# Side-chain replacements in a minibinder against a Roseibium DUF4087 protein

The target was a DUF4087 domain-containing protein from Roseibium, possibly a single domain of it. Its site combined strands bearing aromatic side chains with loops rich in proline, glycine and small polar residues.

Target sequence: MDGNWKIFRAAGLSVFLTGALGSGWAAAAETRCGWIQNPTPGNWWFTDADETWTIRTQGTPWEPLGMDRIGDISAGDYRKSNGNYGYGCACAEADTSIYEGEPYITAIHSFTQIPLSRCDSDPALAQ

Starting binder, 93 residues: QFDAFFRVLRRLLDDDDGVKGWEKEIIKAAEEILELLQDKDFDDDELEDKAFDLADFVEEINAANPEIFRRLRRGYRRFLKEIDGMLWRRSNQ

Folding the sequences together gives this model.
């Protein structure tokens, strides 16, 4: 009788170490709202209350994970600044890092373009 | 500020003869962008063309000598950020 009970006790020791092994995960992704900017070809910035984050720049192949989640911002509520290039307002769930003293977005987990009025009326985003 | 970017370019050229041709082309492209932005009614197709020219020269430096690009990239990014800031401020007028 005791042997099967010990086996169940040992089998119940399946602690989910996967969560512990992921303890090296970056700081939790943060939801940030602000200006999504593409004013010149290949140059992408995001300006929230904290920083103007670099998403990517022309002349380099590097871009954040999930860059394609941004989509075509000119299809939404959008303000032109240079031909068809310009900017919109958005909220994104993103990972960030400081690299060589410069603020970067390193991953985009979700991206939602929202009305320009949300950024225009936000005193933390005022120009 | 733009003077700082051009100063970095000229210093890199002095340190490495391998980029002398690219320094002239990058400086020319960057100066043409700044000159274009002086006109409140600038031609946006022309700005796009010059931005692509600048990007092409920078990519050629990175491909030919990644170490020189690493010394240039902060100044280049600041230049792009300033140009995009100028466009931003004009669109909010």
């Amino acid at each position: 009788m005791d042997g099967n009970w010990k086996i169940f006790r040992a089998a119940g020791l399946s602690v989910f170490l996967t969560g512990a092994l992921g303890s090296g995960w970056a700081a939790a992704a943060e939801t940030r709202c602000g200006w999504i900017q593409n004013p010149t070809p290949g140059n992408w910035w995001f300006t929230d209350a904290d920083e103007t984050w670099t998403i990517r720049t022309q002349g380099t192949p590097w871009e954040p994970l999930g860059m394609d989640r941004i989509g075509d911002i000119s299809a939404g509520d959008y303000r032109k600044s240079n031909g068809n290039y310009g900017y919109g307002c958005a909220c994104a769930e993103a990972d960030t890092s400081i690299y060589e003293g410069e603020p970067y977005i390193t991953a985009i987990h979700s991206f939602t373009q929202i009305p320009l009025s949300r950024c225009d009326s936000d005193p933390a985003l005022a120009q | 500020q733009f003077d700082a970017f051009f100063r970095v370019l000229r210093r890199l050229l002095d340190d490495d003869d391998g980029v002398k041709g690219w320094e002239k082309e990058i400086i020319k492209a960057a100066e043409e962008i700044l000159e274009l932005l002086q006109d409140k009614d600038f031609d946006d197709d022309e700005l796009e063309d010059k931005a692509f020219d600048l990007a092409d020269f920078v990519e050629e430096i990175n491909a030919a000598n990644p170490e020189i690009f690493r010394r240039l990239r902060r100044g280049y990014r600041r230049f792009l950020k300033e140009i995009d800031g100028m466009l931003w401020r004009r669109s909010n007028q």

The binder initially engaged the site mainly through helices 3 and 4. Each round tested one replacement against the best design so far, called the reference. All structures and outcomes were computed rather than measured, and real binding may differ.

## Round 1: p.Leu87Ser

With p.Leu87Ser, the binder was predicted to bind worse. Leucine in helix 4 had rested against target Pro39, while the serine variant could not be placed reliably. Losing nonpolar cover for the proline ring was a plausible cause.

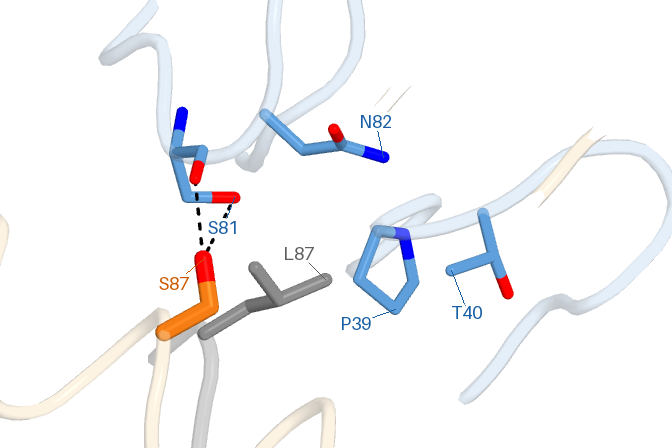
p.Leu87Ser (old side chain gray, new orange) with target Pro39, Thr40, Ser81 and Asn82 (blue). These views use one predicted model apiece and draw its polar contacts as dashes; the description keeps to bonds found in a majority of the models.

## Round 2: p.Ala55Pro

The p.Ala55Pro replacement was a predicted regression from the reference. Alanine had touched target Gln58, and proline left the binding geometry uncertain. Lacking a backbone amide hydrogen, proline probably disrupted helix 3.

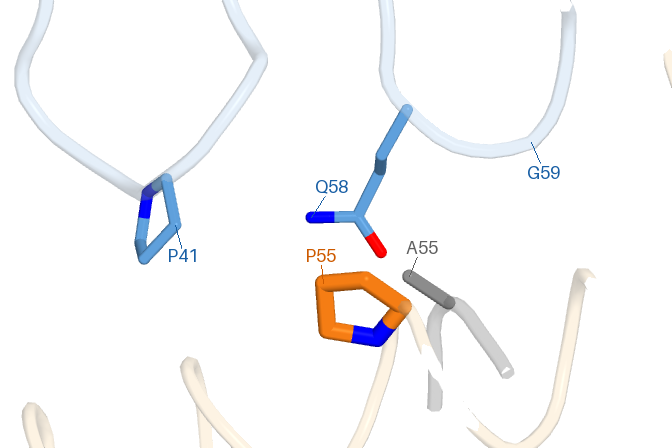
p.Ala55Pro with target Pro41, Gln58 and Gly59.

## Round 3: p.Gly85Gln

Modelled binding after p.Gly85Gln improved greatly, making this the new reference. Glycine had made no stable contact, whereas glutamine hydrogen-bonded to target Gln37, and binder Asn92 gained packing against target Tyr87. Replacing flexible glycine may also have steadied helix 4.

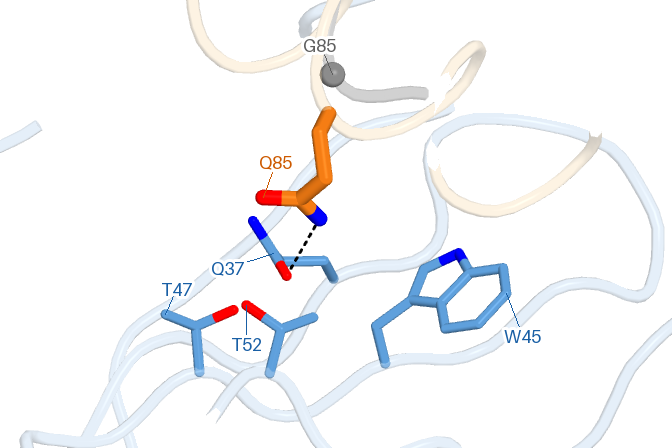
p.Gly85Gln with target Gln37, Trp45, Thr47 and Thr52.

## Round 4: p.Tyr76Leu

The p.Tyr76Leu variant showed reduced predicted binding. Tyrosine in helix 4 had lain against target Gln58 and hydrogen-bonded to both its backbone and side chain. Leucine, shorter and without a hydroxyl, kept none of this, and binder Leu80 lost touch with target Thr57.

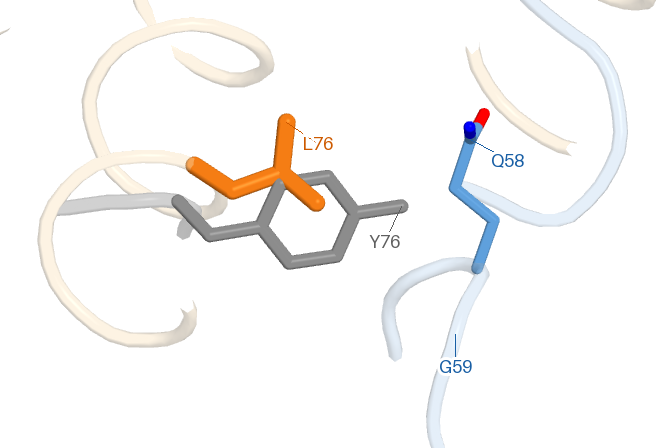
p.Tyr76Leu with target Gln58 and Gly59.

## Round 5: p.Asp44Lys

With p.Asp44Lys, weaker binding was expected. Aspartate in helix 3 had met target Asn82 and Gly83, but lysine retained only Asn82, and contacts elsewhere with target Pro39, Tyr85 and Tyr87 lapsed. A long, positive side chain apparently suited this loop less well.

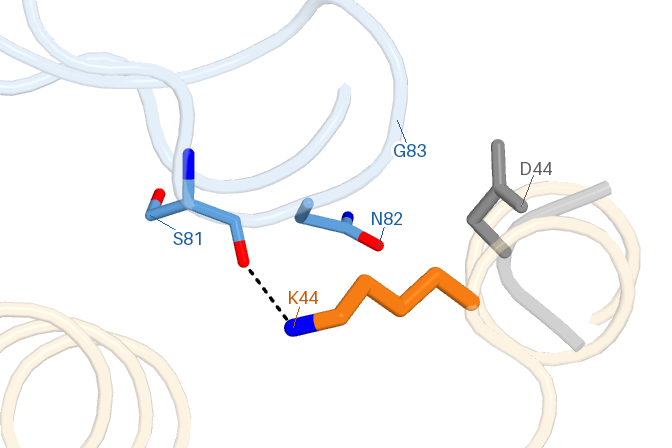
p.Asp44Lys with target Ser81, Asn82 and Gly83.

## Round 6: p.Leu54Ala

The p.Leu54Ala replacement was a large computed regression. Leucine in helix 3 had only grazed target Gln58, and alanine made no lasting contact. However, binder Leu80 lost its packing against target Thr57 and Gln58, suggesting that Leu54 supported the interface from within the binder.

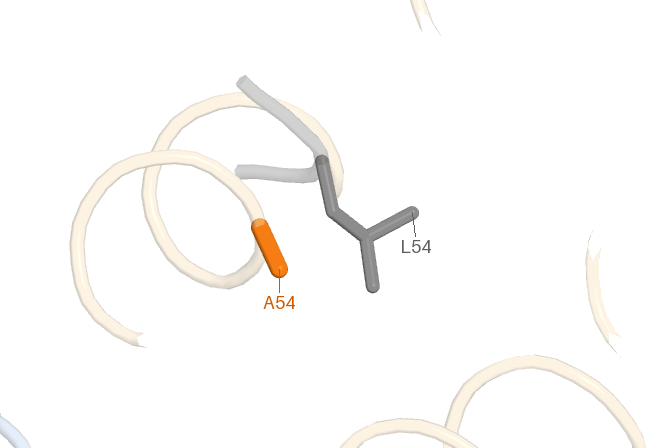
p.Leu54Ala, with the old binder overlaid on the new pose and no target residue near enough to draw.

## Round 7: p.Glu48Ser

Predicted binding deteriorated after p.Glu48Ser. This helix 3 position still touched target Pro41 but lost its hydrogen bond to target Tyr85, probably because serine was too short. Packing of binder Leu80 and Asn92 against the target also diminished.

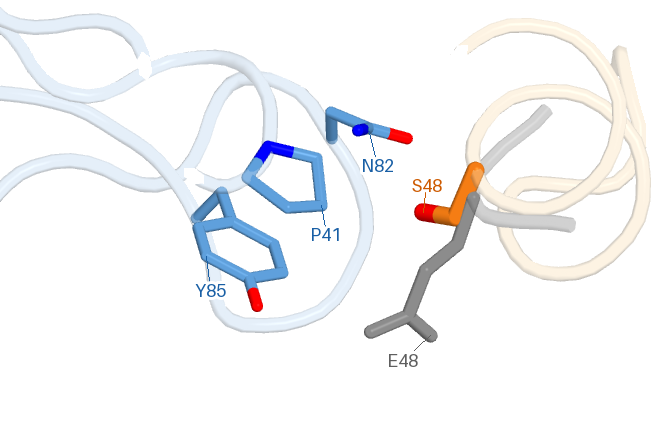
p.Glu48Ser with target Pro41, Asn82 and Tyr85.

## Round 8: p.Trp88Phe

The p.Trp88Phe variant showed improved modelled binding and became the reference. Both rings, projecting from helix 4, nestled against target Trp35, Gln37, Tyr87 and Gln127. The backbone of binder Asn92 gained a hydrogen bond to target Tyr87, although binder Glu48 lost its bond to target Tyr85 and binder Arg77 its packing against target Tyr104. The smaller ring may have seated the helix end better.

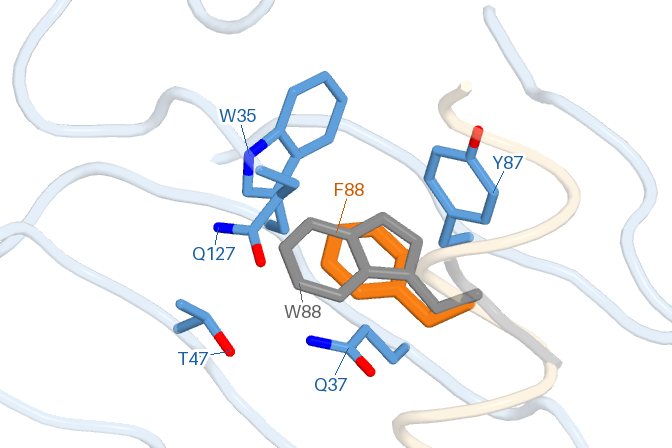
p.Trp88Phe with target Trp35, Gln37, Tyr87 and Gln127.

## Round 9: p.Glu48Asn

With p.Glu48Asn, the binder was predicted to bind better, and the replacement was carried forward. Glutamate by then touched only target Pro41, to which asparagine added packing against Tyr85 and a hydrogen bond to Asn82. Binder Asp44 also bonded to the backbone of target Gly83, and binder Leu87 reached target Asn82. A compact amide seemed to fit between these loops better than glutamate or, earlier, serine.

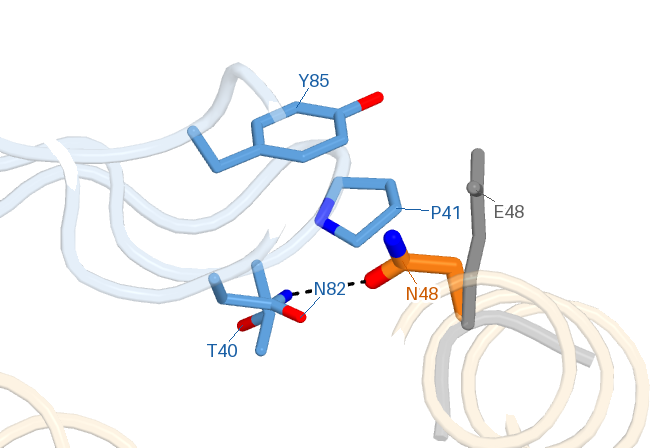
p.Glu48Asn with target Pro41, Asn82 and Tyr85.

## Round 10: p.Ala51Val

The p.Ala51Val replacement brought no clear predicted change and was not kept. In helix 3, valine traded a backbone hydrogen bond to target Gln58 for packing against target Thr40 and Pro41. Binder Tyr76 also loosened from Gln58 while reaching target Thr60, so gains and losses probably cancelled.

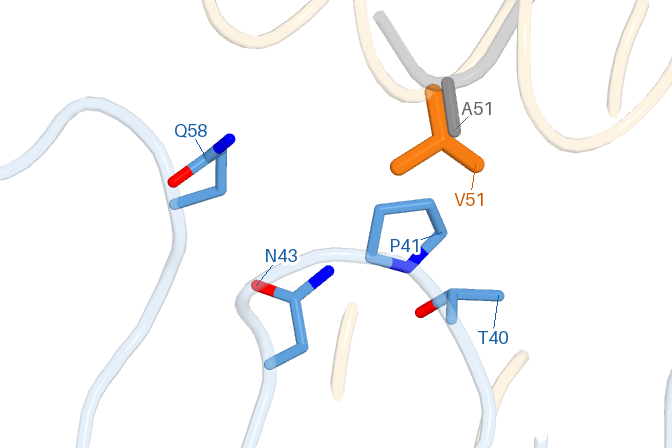
p.Ala51Val with target Thr40, Pro41 and Gln58.

## Round 11: p.Ser91Ala

Computed binding after p.Ser91Ala remained comparable, so the reference stood. Alanine at the end of helix 4 still touched target Ser81. Its backbone hydrogen bond to target Tyr87 disappeared, but binder Asn92 gained a bond to that tyrosine, perhaps compensating.

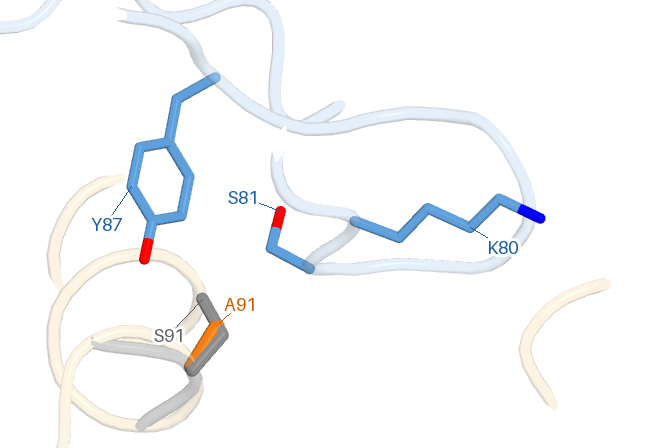
p.Ser91Ala with target Lys80, Ser81 and Tyr87.

## Round 12: p.Asn92Gln

The p.Asn92Gln variant showed essentially unchanged predicted binding and was set aside. Asparagine in the terminal loop had contacted target Trp35, Arg79 and Tyr87. The longer glutamine hydrogen-bonded to Tyr87 and touched target Gln127, suggesting that either amide could find partners here.

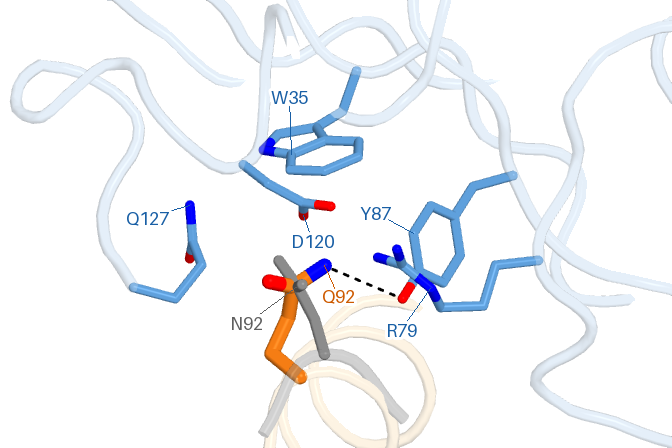
p.Asn92Gln with target Trp35, Arg79, Tyr87 and Gln127.

## Round 13: p.Leu80Gln

With p.Leu80Gln, the binder was expected to bind worse. Leucine in helix 4 had fitted against target Asn43, Thr57 and Gln58. Glutamine hydrogen-bonded to Asn43 and the Gln58 backbone and touched target Trp45 and Thr57, but binder Tyr76 and Asn92 lost bonds to target Gln58 and Arg79, respectively. Stripping water from the amide may have cost more than its new bonds repaid.

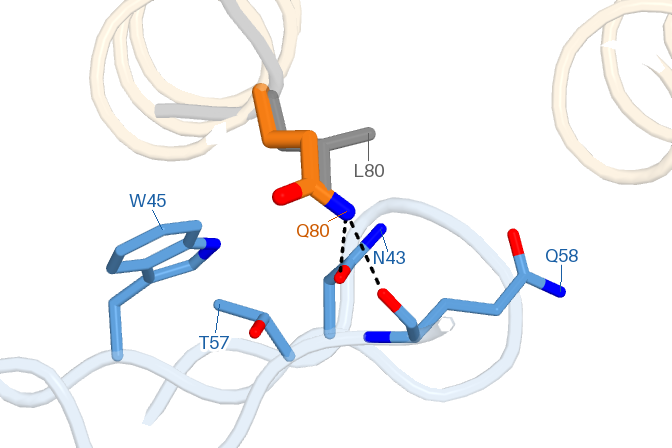
p.Leu80Gln with target Asn43, Trp45, Thr57 and Gln58.

## Round 14: p.Arg70Met

The p.Arg70Met replacement was modelled as level with the reference, which stayed. Arginine in helix 4 had merely brushed target Asn4, and methionine only skimmed target Tyr99, consistent with a peripheral position.

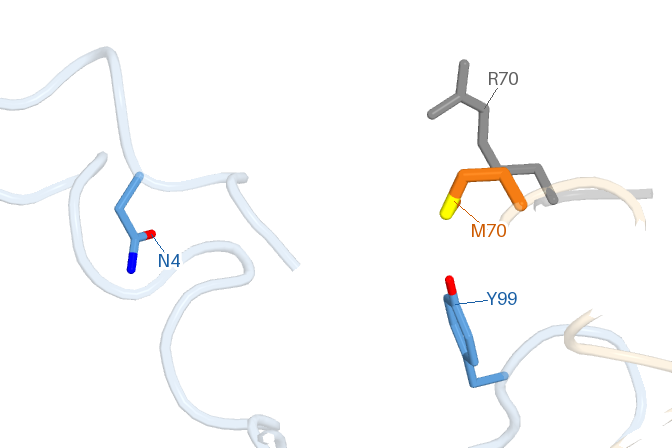
p.Arg70Met with target Asn4 and Tyr99.

## Round 15: p.Glu59Phe

Predicted binding after p.Glu59Phe stayed similar, and the reference was retained. Either side chain in helix 3 lay against target Gly59. New contacts elsewhere with target Thr60, Pro61 and Glu100 may have offset losses at Gln58 and Gly83.

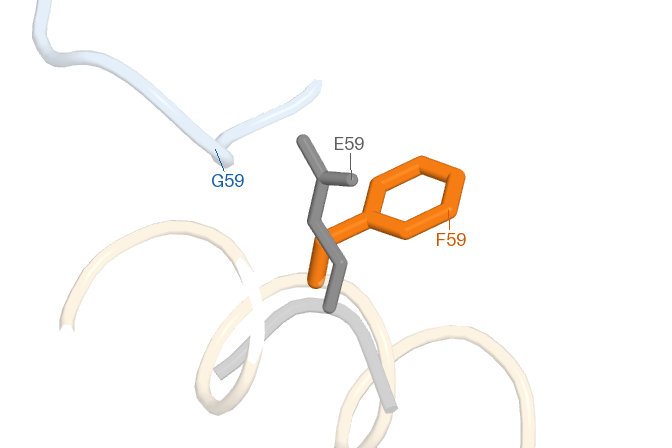
p.Glu59Phe with target Gly59.

## Round 16: p.Glu59Ile

The p.Glu59Ile variant showed about the same computed binding and was not adopted. Isoleucine preserved the contact with target Gly59, while binder Asp44 lost its bond to target Gly83. Acidic, aromatic and branched side chains apparently served equally at position 59.

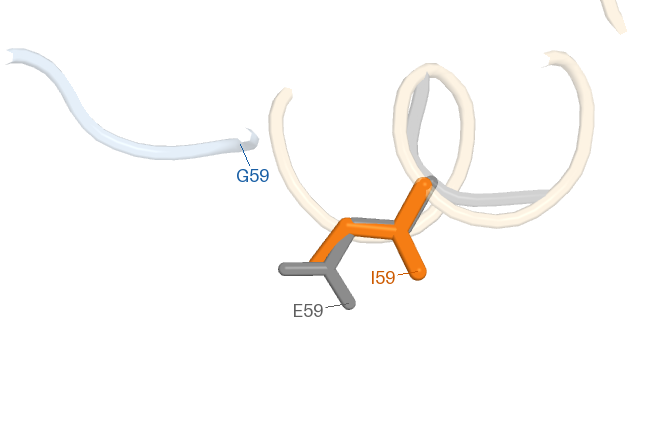
p.Glu59Ile with target Gly59.

## Round 17: p.Ala64Arg

With p.Ala64Arg, the binder was predicted to bind about equally well, leaving the reference in place. Neither residue engaged the target consistently from this helix 3 position, and a new contact between binder Asn92 and target Gln127 brought no evident benefit.

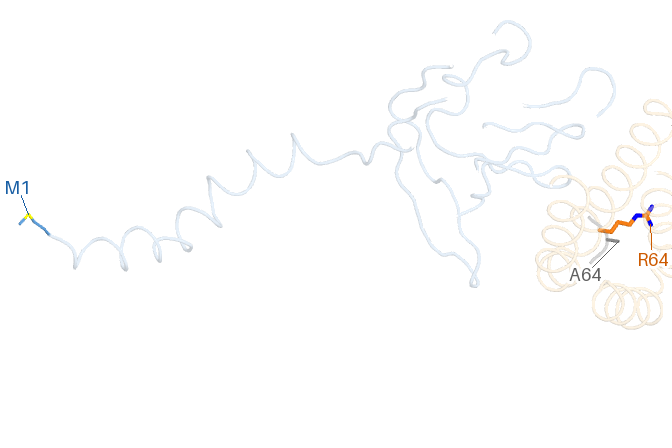
p.Ala64Arg with target Met1.

## Round 18: p.Ser91Trp

The p.Ser91Trp replacement was a predicted step down from the reference. Tryptophan kept serine's contacts with target Ser81 and Tyr87 and added Asn82, which binder Leu87 ceased to touch. Other contacts were gained, so the contacts alone did not explain the decline. Since alanine was tolerated, bulk was a possible cause.

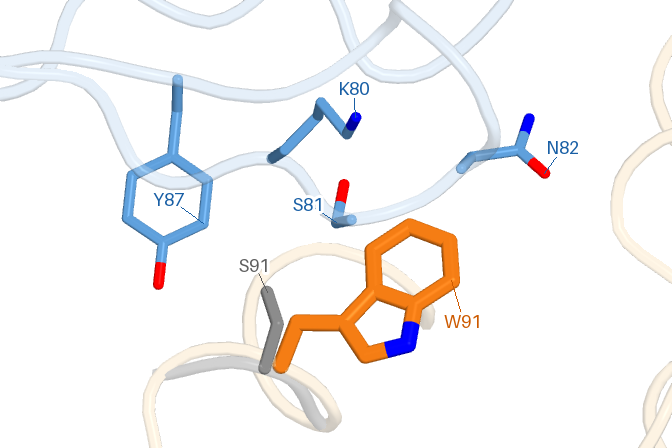
p.Ser91Trp with target Ser81, Asn82 and Tyr87.

## The design carrying p.Glu48Asn/p.Gly85Gln/p.Trp88Phe

The best design overall was the round 9 reference, p.Glu48Asn/p.Gly85Gln/p.Trp88Phe. It was predicted to bind far better than the start, with a confidently modelled interface.

Final sequence: QFDAFFRVLRRLLDDDDGVKGWEKEIIKAAEEILELLQDKDFDDDELNDKAFDLADFVEEINAANPEIFRRLRRGYRRFLKEIDQMLFRRSNQ

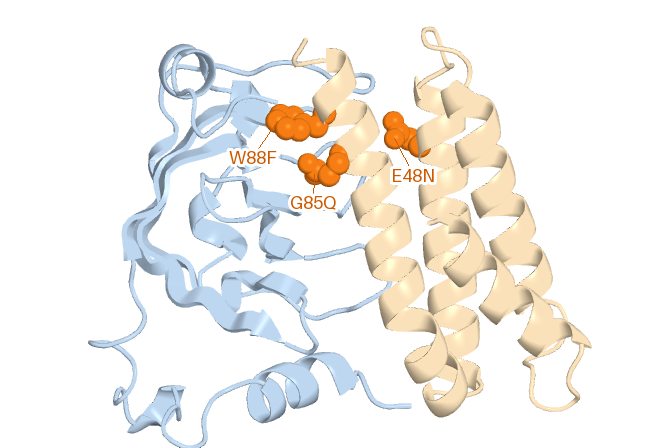
The final complex, with the target pale blue, the binder pale orange and the p.Glu48Asn/p.Gly85Gln/p.Trp88Phe side chains as orange spheres.

## What this target wanted from a binder

On binder helix 4, the predictions favored a glutamine at 85 to reach target Gln37, phenylalanine over tryptophan at 88 beside target Trp35 and Tyr87, a hydrogen-bonding tyrosine at 76, and nonpolar leucines at 80 and 87. Binder Asp84 bonded to target Thr40 and Trp45, and binder Arg77, Arg78 and Lys81 added polar contacts, though none of these was varied.

On helix 3, they favored aspartate at 44 and asparagine at 48 against the target's Asn82 loop, with leucine at 54 as likely internal support. Binder positions 51, 59, 64, 70 and 92 tolerated the replacements tried without gain, and 91 accepted either small residue. The predictions argued against proline at 55, lysine at 44, tryptophan at 91, polar substitutes for the interface leucines, and trimming 48 to serine or 54 to alanine.